Mutations in a minibinder against a cotton METTL21A-like protein

A surface that mixes exposed nonpolar groups with charged side chains poses an awkward problem: a binder must cover the former while accommodating the latter, which give up water at a cost. The site examined here is such a surface, formed by helices, strands and loops of the protein N-lysine methyltransferase METTL21A-like from Gossypium. The sequence used may be a single domain of that protein. All structures and effects described here are computed, and none is measured.

Target sequence: MVTIQASKKKVEESQYCEKPATPNSCLCKERRRMGIIREIPVAEAAAHKVLVEELDDAIDSITGRPLTGSWVWDSALVLSRWVSTHLNFQGKSVLELGAGAGLPGLTAALLGATRVVLTDVQQLLPGLLKNVEVNGFTDKVEVKQLVWGSDDSGITESSTFDIVLMSDVFFDSEDMIGLGKTLKRVCGEATQVWAATEMRPWTGECLDQLMAQGFQVVEQETSQLSVHAAVQDSNTFFAIFQIKPTLAENSQP

Starting binder, a 92-residue minibinder: MSLLEKLKKVKDVDEFIELMEEYVDELEEMIENNEPARIYQRKALELEDVLEEFVRKNNLDWDELRELYEIMRKLNRRIVRARIEERRRERR

The predicted pose of the binder on its target:
């Protein structure tokens, strides 16, 4: 996957609107509406590819400005490849929080999950819906708005899932209060919660907030994770956590 | 002048790396000494802000960028692991 590798470079070519074929830093809004469909290999098997629309407004995420969501996809790709080699999705219900382009949840659908719900804020739902449609998953993948911490009933009547996926959700510690409330509502006793994130200075504070709400955070070994050339240093930049809710013990004030 | 103030003024990449590693060493000592987490987390935030400014002001090649950000990411990973370990000890 050459595209992901190219997005790790500094945006040296972004002095004016005539950017090359890669994402550009020009503020011309018209290019954002023209997205390009990309094939993302989510496992080593050649048949395991997920299609996502790449929006052409991203900046190099190493400096904190994403390139058409490329660096968001890098954490999502890391999570997708981790779960494809470590989890069994057959017959499972899956929820993705802060889904972005939806790559981990779409990977779950590809690998046999029978129900997948992709959630994000209202503004991102059209792109998510398109990604569901281009992959042919409209019969088992739903797209819904979910604001963390809200009483939003859009998830479902059952309220719990077998697997919860999150990529790049640890960016604002204040949002972790709402995220923790949502996790408590959607997690049952057997629910597995998996997250991937780029390690940033605020990541620790975000995890502190979840741990203060009674969650356990367990970092996973990723040194042997096979990643595309564009995400060659994944164990340096990214981490995978299992998040374990201990809701009954921490319900006291 | 503090290390952070020196970092804000340095223009040479090799000197920036050297000072950055010294700053990281100070934070790792704070972590090992169980100093308040809010303090070393805030100092890590300040370092990343200074790093991003340095990167914006200089025309760095890929190897230079990778080296700088690897230092930053290793520090952040150390901080996260320290917080998880501290929570385990408090919950025993």
């Amino acid at each position: 996957m050459v595209t992901i590798q190219a997005s790790k470079k500094k945006v040296e070519e972004s002095q004016y609107c005539e950017k090359p074929a890669t994402p550009n830093s020009c503020l011309c809004k018209e290019r954002r509406r023209m997205g390009i469909i990309r094939e993302i290999p989510v496992a080593e098997a050649a048949a395991h590819k997920v299609l996502v629309e790449e929006l052409d407004d991203a900046i190099d995420s190493i400096t904190g400005r994403p390139l058409t969501g490329s660096w968001v996809w890098d954490s999502a790709l890391v999570l997708s490849r981790w779960v494809s080699t470590h989890l069994n999705f057959q017959g499972k219900s899956v929820l993705e929080l802060g889904a972005g382009a939806g790559l981990p949840g779409l990977t779950a659908a590809l690998l046999g999950a029978t129900r997948v719900v992709l959630t994000d804020v209202q503004q991102l739902l059209p792109g998510l819906l398109k990604n569901v449609e281009v992959n042919g998953f409209t019969d088992k993948v739903e797209v819904k708005q979910l604001v963390w911490g809200s009483d939003d009933s859009g998830i479902t009547e059952s309220s719990t899932f077998d697997i919860v996926l999150m990529s790049d959700v640890f960016f604002d510690s204040e949002d972790m209060i709402g995220l923790g409330k949502t996790l408590k509502r959607v997690c049952g006793e057997a629910t597995q919660v998996w997250a991937a994130t780029e390690m940033r200075p605020w990541t620790g504070e975000c995890l502190d907030q979840l741990m203060a709400q009674g969650f356990q955070v367990v970092e996973q070994e990723t040194s042997q994770l096979s990643v595309h050339a564009a995400v060659q240093d994944s164990n340096t930049f990214f981490a995978i956590f299992q998040i374990k809710p201990t809701l009954a013990e921490n319900s006291q004030p | 002048m503090s290390l952070l103030e020196k970092l804000k003024k340095v223009k040479d990449v090799d000197e920036f790396i050297e000072l950055m590693e010294e700053y990281v060493d100070e934070l790792e000592e704070m972590i090992e000494n169980n100093e308040p987490a809010r303090i070393y987390q805030r100092k890590a935030l300040e370092l990343e802000d200074v790093l991003e400014e340095f990167v914006r002001k200089n025309n760095l090649d890929w190897d230079e960028l990778r080296e700088l950000y690897e230092i930053m990411r290793k520090l952040n990973r150390r901080i996260v692991r320290a917080r998880i370990e501290e929570r385990r000890r408090e919950r025993r």

In the starting model, the binder's third helix lies against target R200, P201 and W202. Its fourth helix runs across target M199, L207, M211 and F241, with arginines reaching the target's acidic E198, D208 and E219. Each step mutates the binder and is compared with the baseline, the best design up to that point.

In step 1, the R73→L variant is predicted to have a weaker hold on the target. Binder R73, on the fourth helix, forms a salt bridge with target E198 and packs against F237, although it also lies near the like charge of R200. The leucine variant has no reliable pose, so the loss of charge cannot be separated from a possibly poor fit of the branched side chain. The baseline keeps arginine.

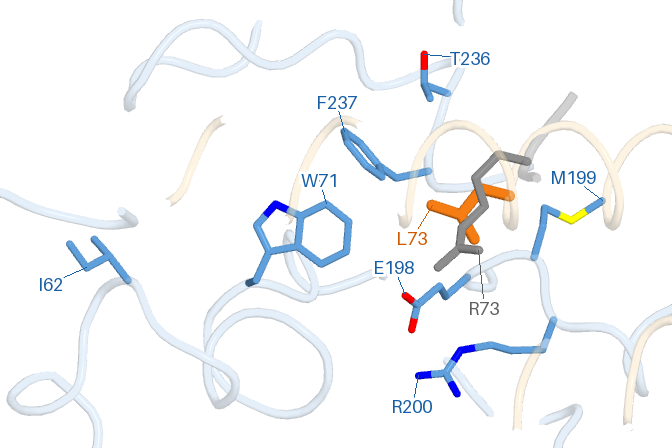
R73→L near target E198, R200 and F237, with the old side chain in gray, the new one in orange and target residues in blue, as in all close-ups. These views use one predicted model apiece and draw its polar contacts as dashes; the text follows the consensus of the predictions, so the two can differ.

Step 2 introduces E52→N, and the binder is expected to bind less readily. Binder E52, on the third helix, pairs with target R200. Asparagine is shorter and neutral, and with it the complex cannot be placed with confidence. Loss of the ion pair is a plausible cause, and the mutation is dropped.

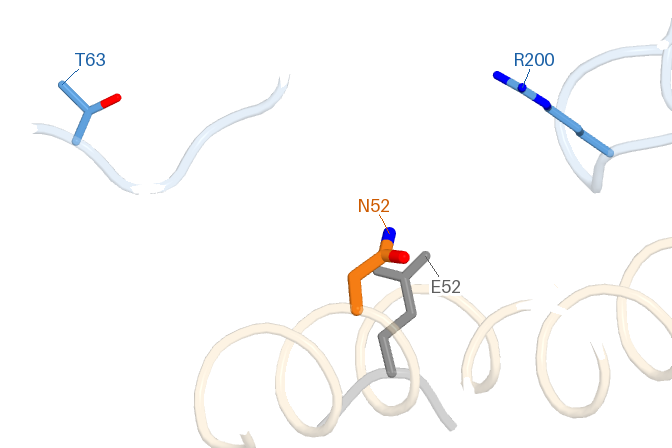
E52→N with target T63 and R200.

In step 3, the computed effect of L45→N/R87→E on binding is negative. Binder L45 covers the rings of target P201 and W202, while binder R87 pairs with target D208 and touches M211. The mutations put a polar amide at a nonpolar patch and an acid near another acid. Either could account for the uncertain pose that results, and neither is retained.

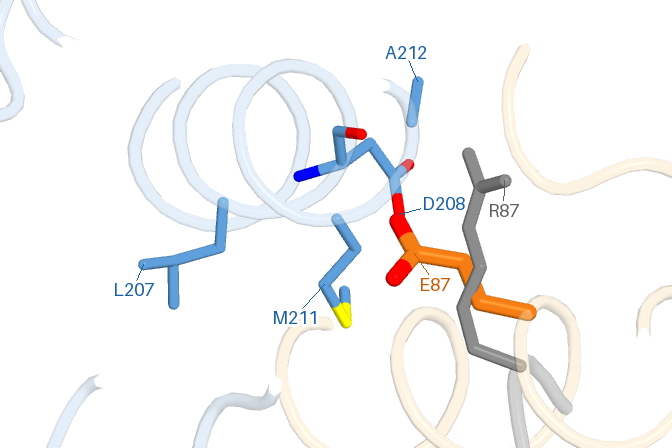
R87→E near target D208 and M211, with the variant superposed on the earlier design's pose.

Step 4 modifies the binder through R83→Y, and its predicted affinity holds about steady. The salt bridge from binder R83 to target D208 gives way to tyrosine packing along target G204, E205 and D208. The pose shifts: binder R91 now pairs with D208, and binder R87 packs against that aspartate in place of target M211. These new contacts may offset the lost one. The baseline stays as it is.

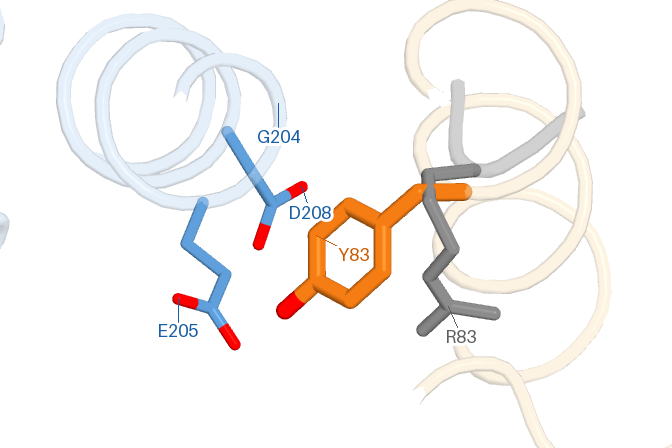
R83→Y beside target G204, E205 and D208, with the old binder superposed on the new pose.

Step 5, Y69→F, is a predicted setback. Binder Y69, on the fourth helix, only grazes target F237, and phenylalanine differs from it by just a hydroxyl group. The variant nevertheless lacks a dependable pose, which so slight a contact does not explain. Tyrosine remains in the baseline.

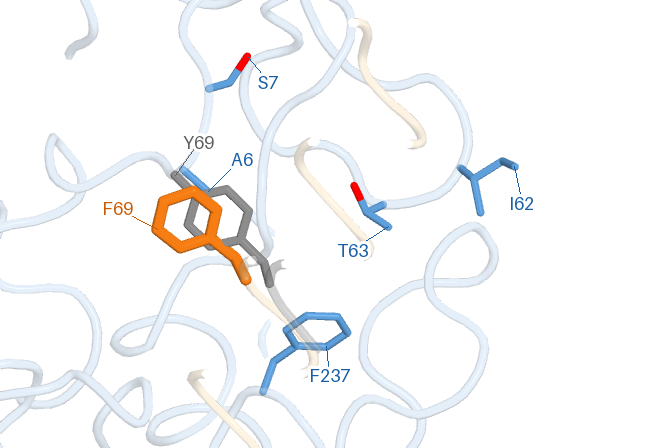
Y69→F with target I62, T63 and F237.

With E52→S in step 6, affinity is expected to decrease. Like asparagine, serine removes the charge that pairs with target R200, and again no convincing pose emerges. The agreement between two short, neutral replacements suggests that the starting design relies on the charge or reach of this glutamate, which is kept.

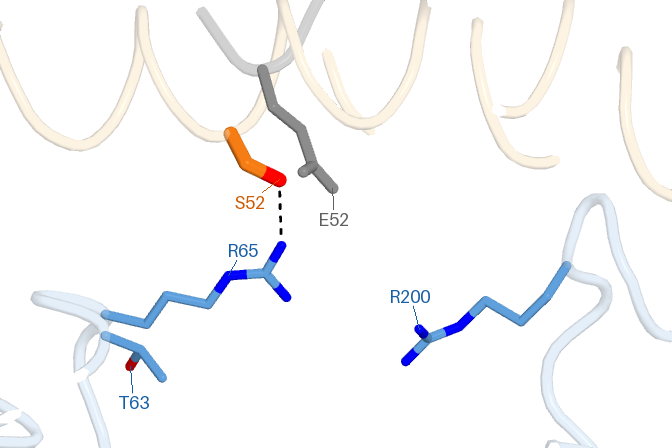
E52→S with target T63, R65 and R200.

In the R81→L variant of step 7, the modelled hold on the target is weaker. Binder R81 reaches from the fourth helix to form a salt bridge with E219 on a target strand. Leucine offers that carboxylate neither a countercharge nor a hydrogen bond, which may be why the pose becomes uncertain. The mutation is discarded.

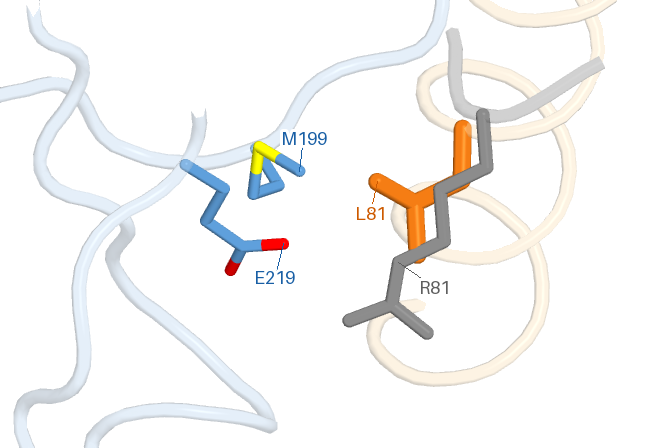
R81→L with target M199 and E219.

Carrying V80→L/R83→N in step 8, the binder is predicted to bind less readily. Binder V80 sits in a largely nonpolar patch made by target M199, T203, L207 and F241, where a larger leucine could cause crowding. Asparagine at binder position 83 gives up the salt bridge to target D208, and may be too short to pack as tyrosine does. With both mutations made together and no trustworthy pose, the cause remains open. The starting design is still the baseline.

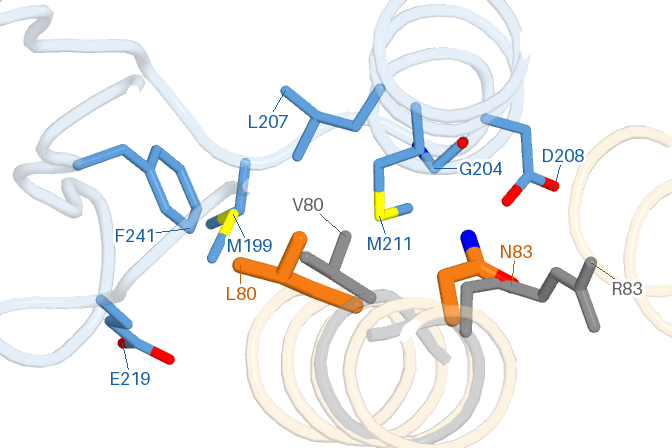
V80→L/R83→N near target M199, L207, D208 and F241, with the variant superposed on the earlier design's pose.

In step 9, the predicted effect of E48→Y is strongly positive. Binder E48, on the third helix, forms a salt bridge with target R200 and touches P201. Tyrosine gives up the salt bridge and packs against both P201 and W202. Aromatic rings pack well on proline and tryptophan, and covering these exposed rings probably gains more than a solvent-exposed ion pair provides. This variant becomes the baseline.

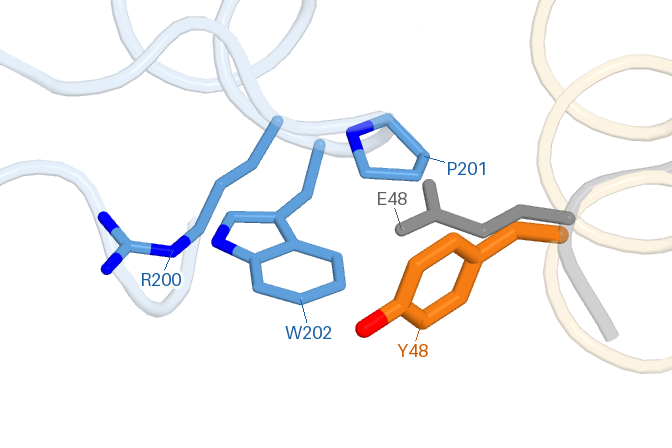
E48→Y beside target R200, P201 and W202.

Step 10 applies Y69→E/R88→E, and computed affinity rises. In the current baseline, binder Y69 packs against target R65 and hydrogen bonds to it, whereas glutamate at this position touches target V2. Binder R88 brushes target V217 and V218, and its replacement is only marginally in contact with target Q216. Binder E70 also loses its packing on target T236. These peripheral changes do not clearly explain the gain, and neither mutation can be credited alone. Both enter the baseline.

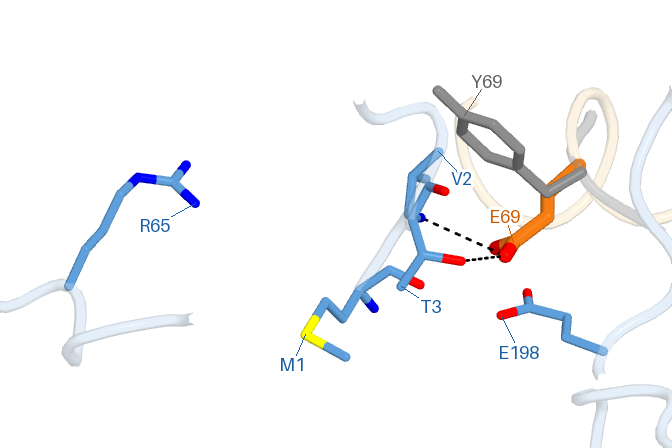
Y69→E with target V2, R65 and E198.

Step 11, R87→I, is a large predicted setback. Binder R87 pairs with target D208 and lies against M211 and A212, but isoleucine keeps only the M211 contact. Elsewhere, binder Q41 loses a hydrogen bond to the backbone of target P201, and binder R83 leaves target G204. The lost contacts need not be the cause, since a stiff, β-branched side chain may itself sit badly against this target helix. The mutation is not carried forward.

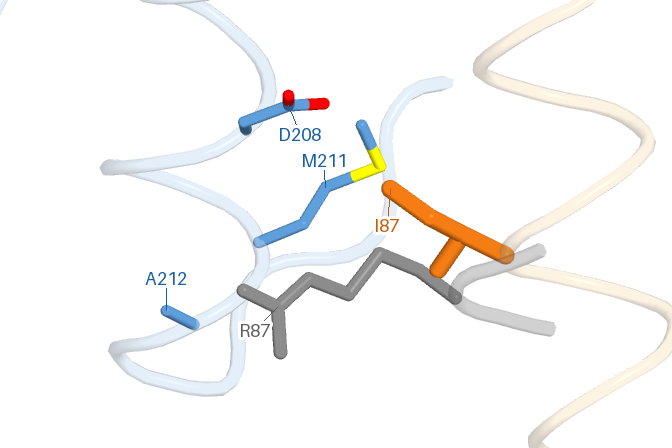
R87→I beside target D208, M211 and A212.

With R91→E in step 12, affinity is expected to decrease sharply. Binder R91, near the end of the fourth helix, packs against target T246, while glutamate makes no persistent contact. So small a loss hardly accounts for the size of the effect. Reversing the charge near a fairly acidic target surface may contribute, though this is only an inference. Arginine is retained.

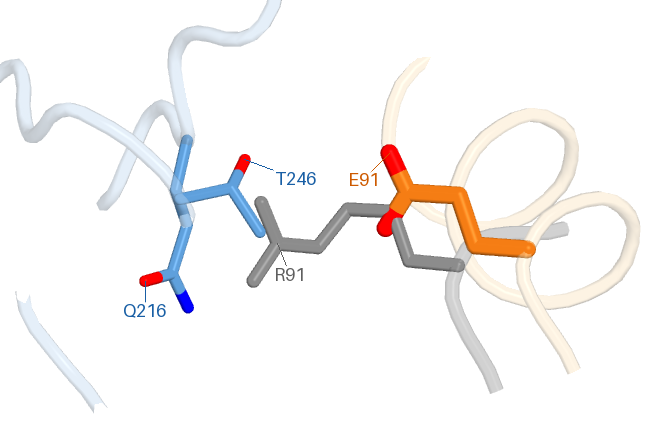
R91→E with target Q216 and T246.

In the R66→K variant of step 13, the predicted hold on the target is essentially unchanged. Neither arginine nor lysine at this fourth-helix position contacts the target consistently, and the exchange preserves the positive charge. The baseline is left alone.

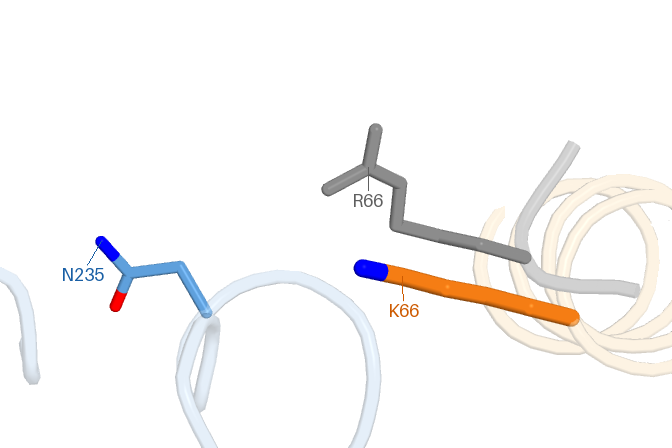
R66→K with target N235.

Step 14 introduces R66→Q, and the binder is expected to bind much as before. Glutamine also makes no lasting contact, although binder E69 now touches target M1. Together with the lysine result, this suggests that the charge at binder position 66 matters little. The mutation is not adopted.

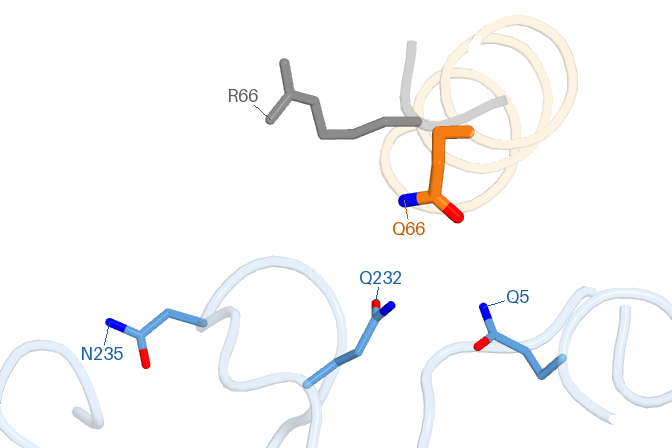
R66→Q with target Q5, Q232 and N235.

In step 15, the computed effect of R83→I/R87→A is about neutral. Both binder arginines lose their salt bridges to target D208, but I83 still packs on target G204 and D208, and A87 on target M211. Binder Q41 moves its hydrogen bond from the backbone of target P201 to that of E205, and binder E88 gains one to target Q216. Ion pairing with D208 thus appears dispensable in this combination, perhaps because the new hydrogen bonds compensate. The baseline does not change.

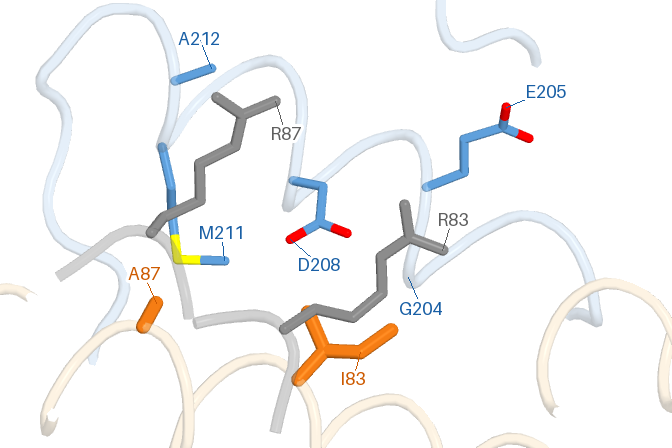
R83→I/R87→A beside target G204, D208, M211 and A212.

Step 16 modifies the binder through R73→A, and predicted affinity rises. Binder R73 pairs with target E198 and packs on F237. Alanine loses the salt bridge but contacts both T236 and F237, and binder E69 also comes to rest on F237. A small, helix-favoring residue may let the fourth helix settle against this part of the target. Leucine could be too bulky to do the same, although step 1 tests it in a different background. Alanine joins the baseline.

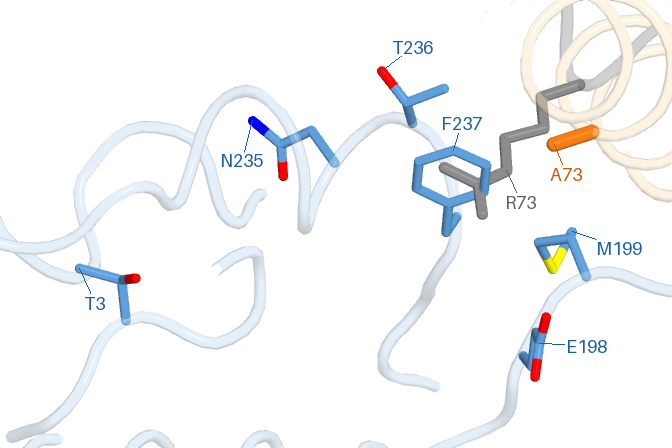
R73→A near target E198, T236 and F237.

Step 17, R87→K, is predicted to be a roughly neutral change. Lysine keeps the contact with target M211 but neither pairs with D208 nor touches A212. The pose shifts, bringing binder V55 against target I4 and breaking the hydrogen bond from binder Q41 to target P201. Because the same salt bridge and hydrogen bond are lost in step 11, the cost there more likely reflects the shape of isoleucine. The baseline keeps arginine.

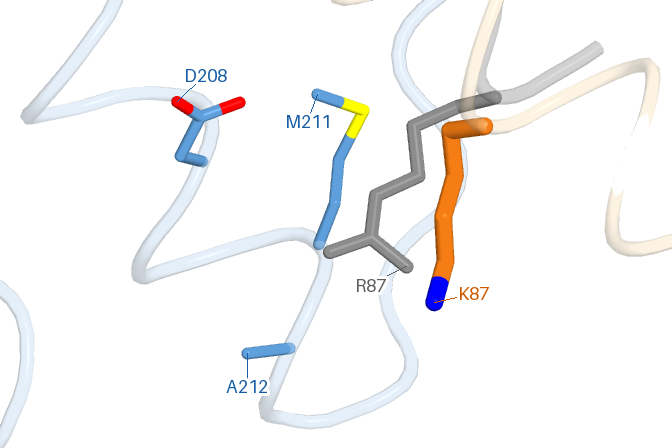
R87→K beside target D208, M211 and A212.

The best design overall is that of step 16, which carries E48→Y/Y69→E/R73→A/R88→E. It is predicted to bind far better than the starting design, and its interface is modelled with confidence.

Final binder: MSLLEKLKKVKDVDEFIELMEEYVDELEEMIENNEPARIYQRKALELYDVLEEFVRKNNLDWDELRELEEIMAKLNRRIVRARIEERERERR

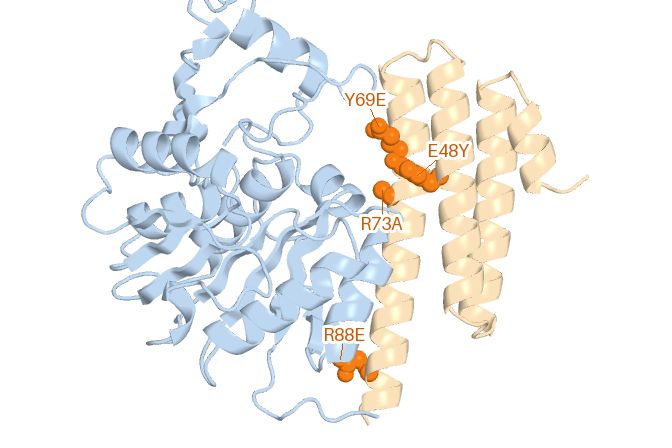
The final complex, with the target in pale blue, the binder in pale orange and side chains that differ from the start as orange spheres.

For this target, the predictions favor nonpolar cover of the target's P201 and W202, above all by a tyrosine at binder position 48, with binder L45 alongside. They also favor a small residue at binder position 73, against target T236 and F237. In the final model, binder V80 and I84 cover target M199, F241, M211 and V217, while binder N76 and R77 hydrogen bond to the target backbone. Of these four binder positions, only 80 is varied, and never alone. Binder R77 and R81 supply positive charge to target E219, and the starting design prefers glutamate at binder position 52, opposite target R200. The glutamates at binder positions 69 and 88 are supported only as a pair.

The predictions are more permissive at binder position 66 and around target D208, where binder position 83 accepts tyrosine, position 87 accepts lysine, and the two together accept isoleucine and alanine, respectively. They argue most strongly against isoleucine at binder position 87 and glutamate at 91. In the starting background, they also disfavor leucine at 73 or 81, phenylalanine at 69, short neutral residues at 52, and the combinations L45→N/R87→E and V80→L/R83→N.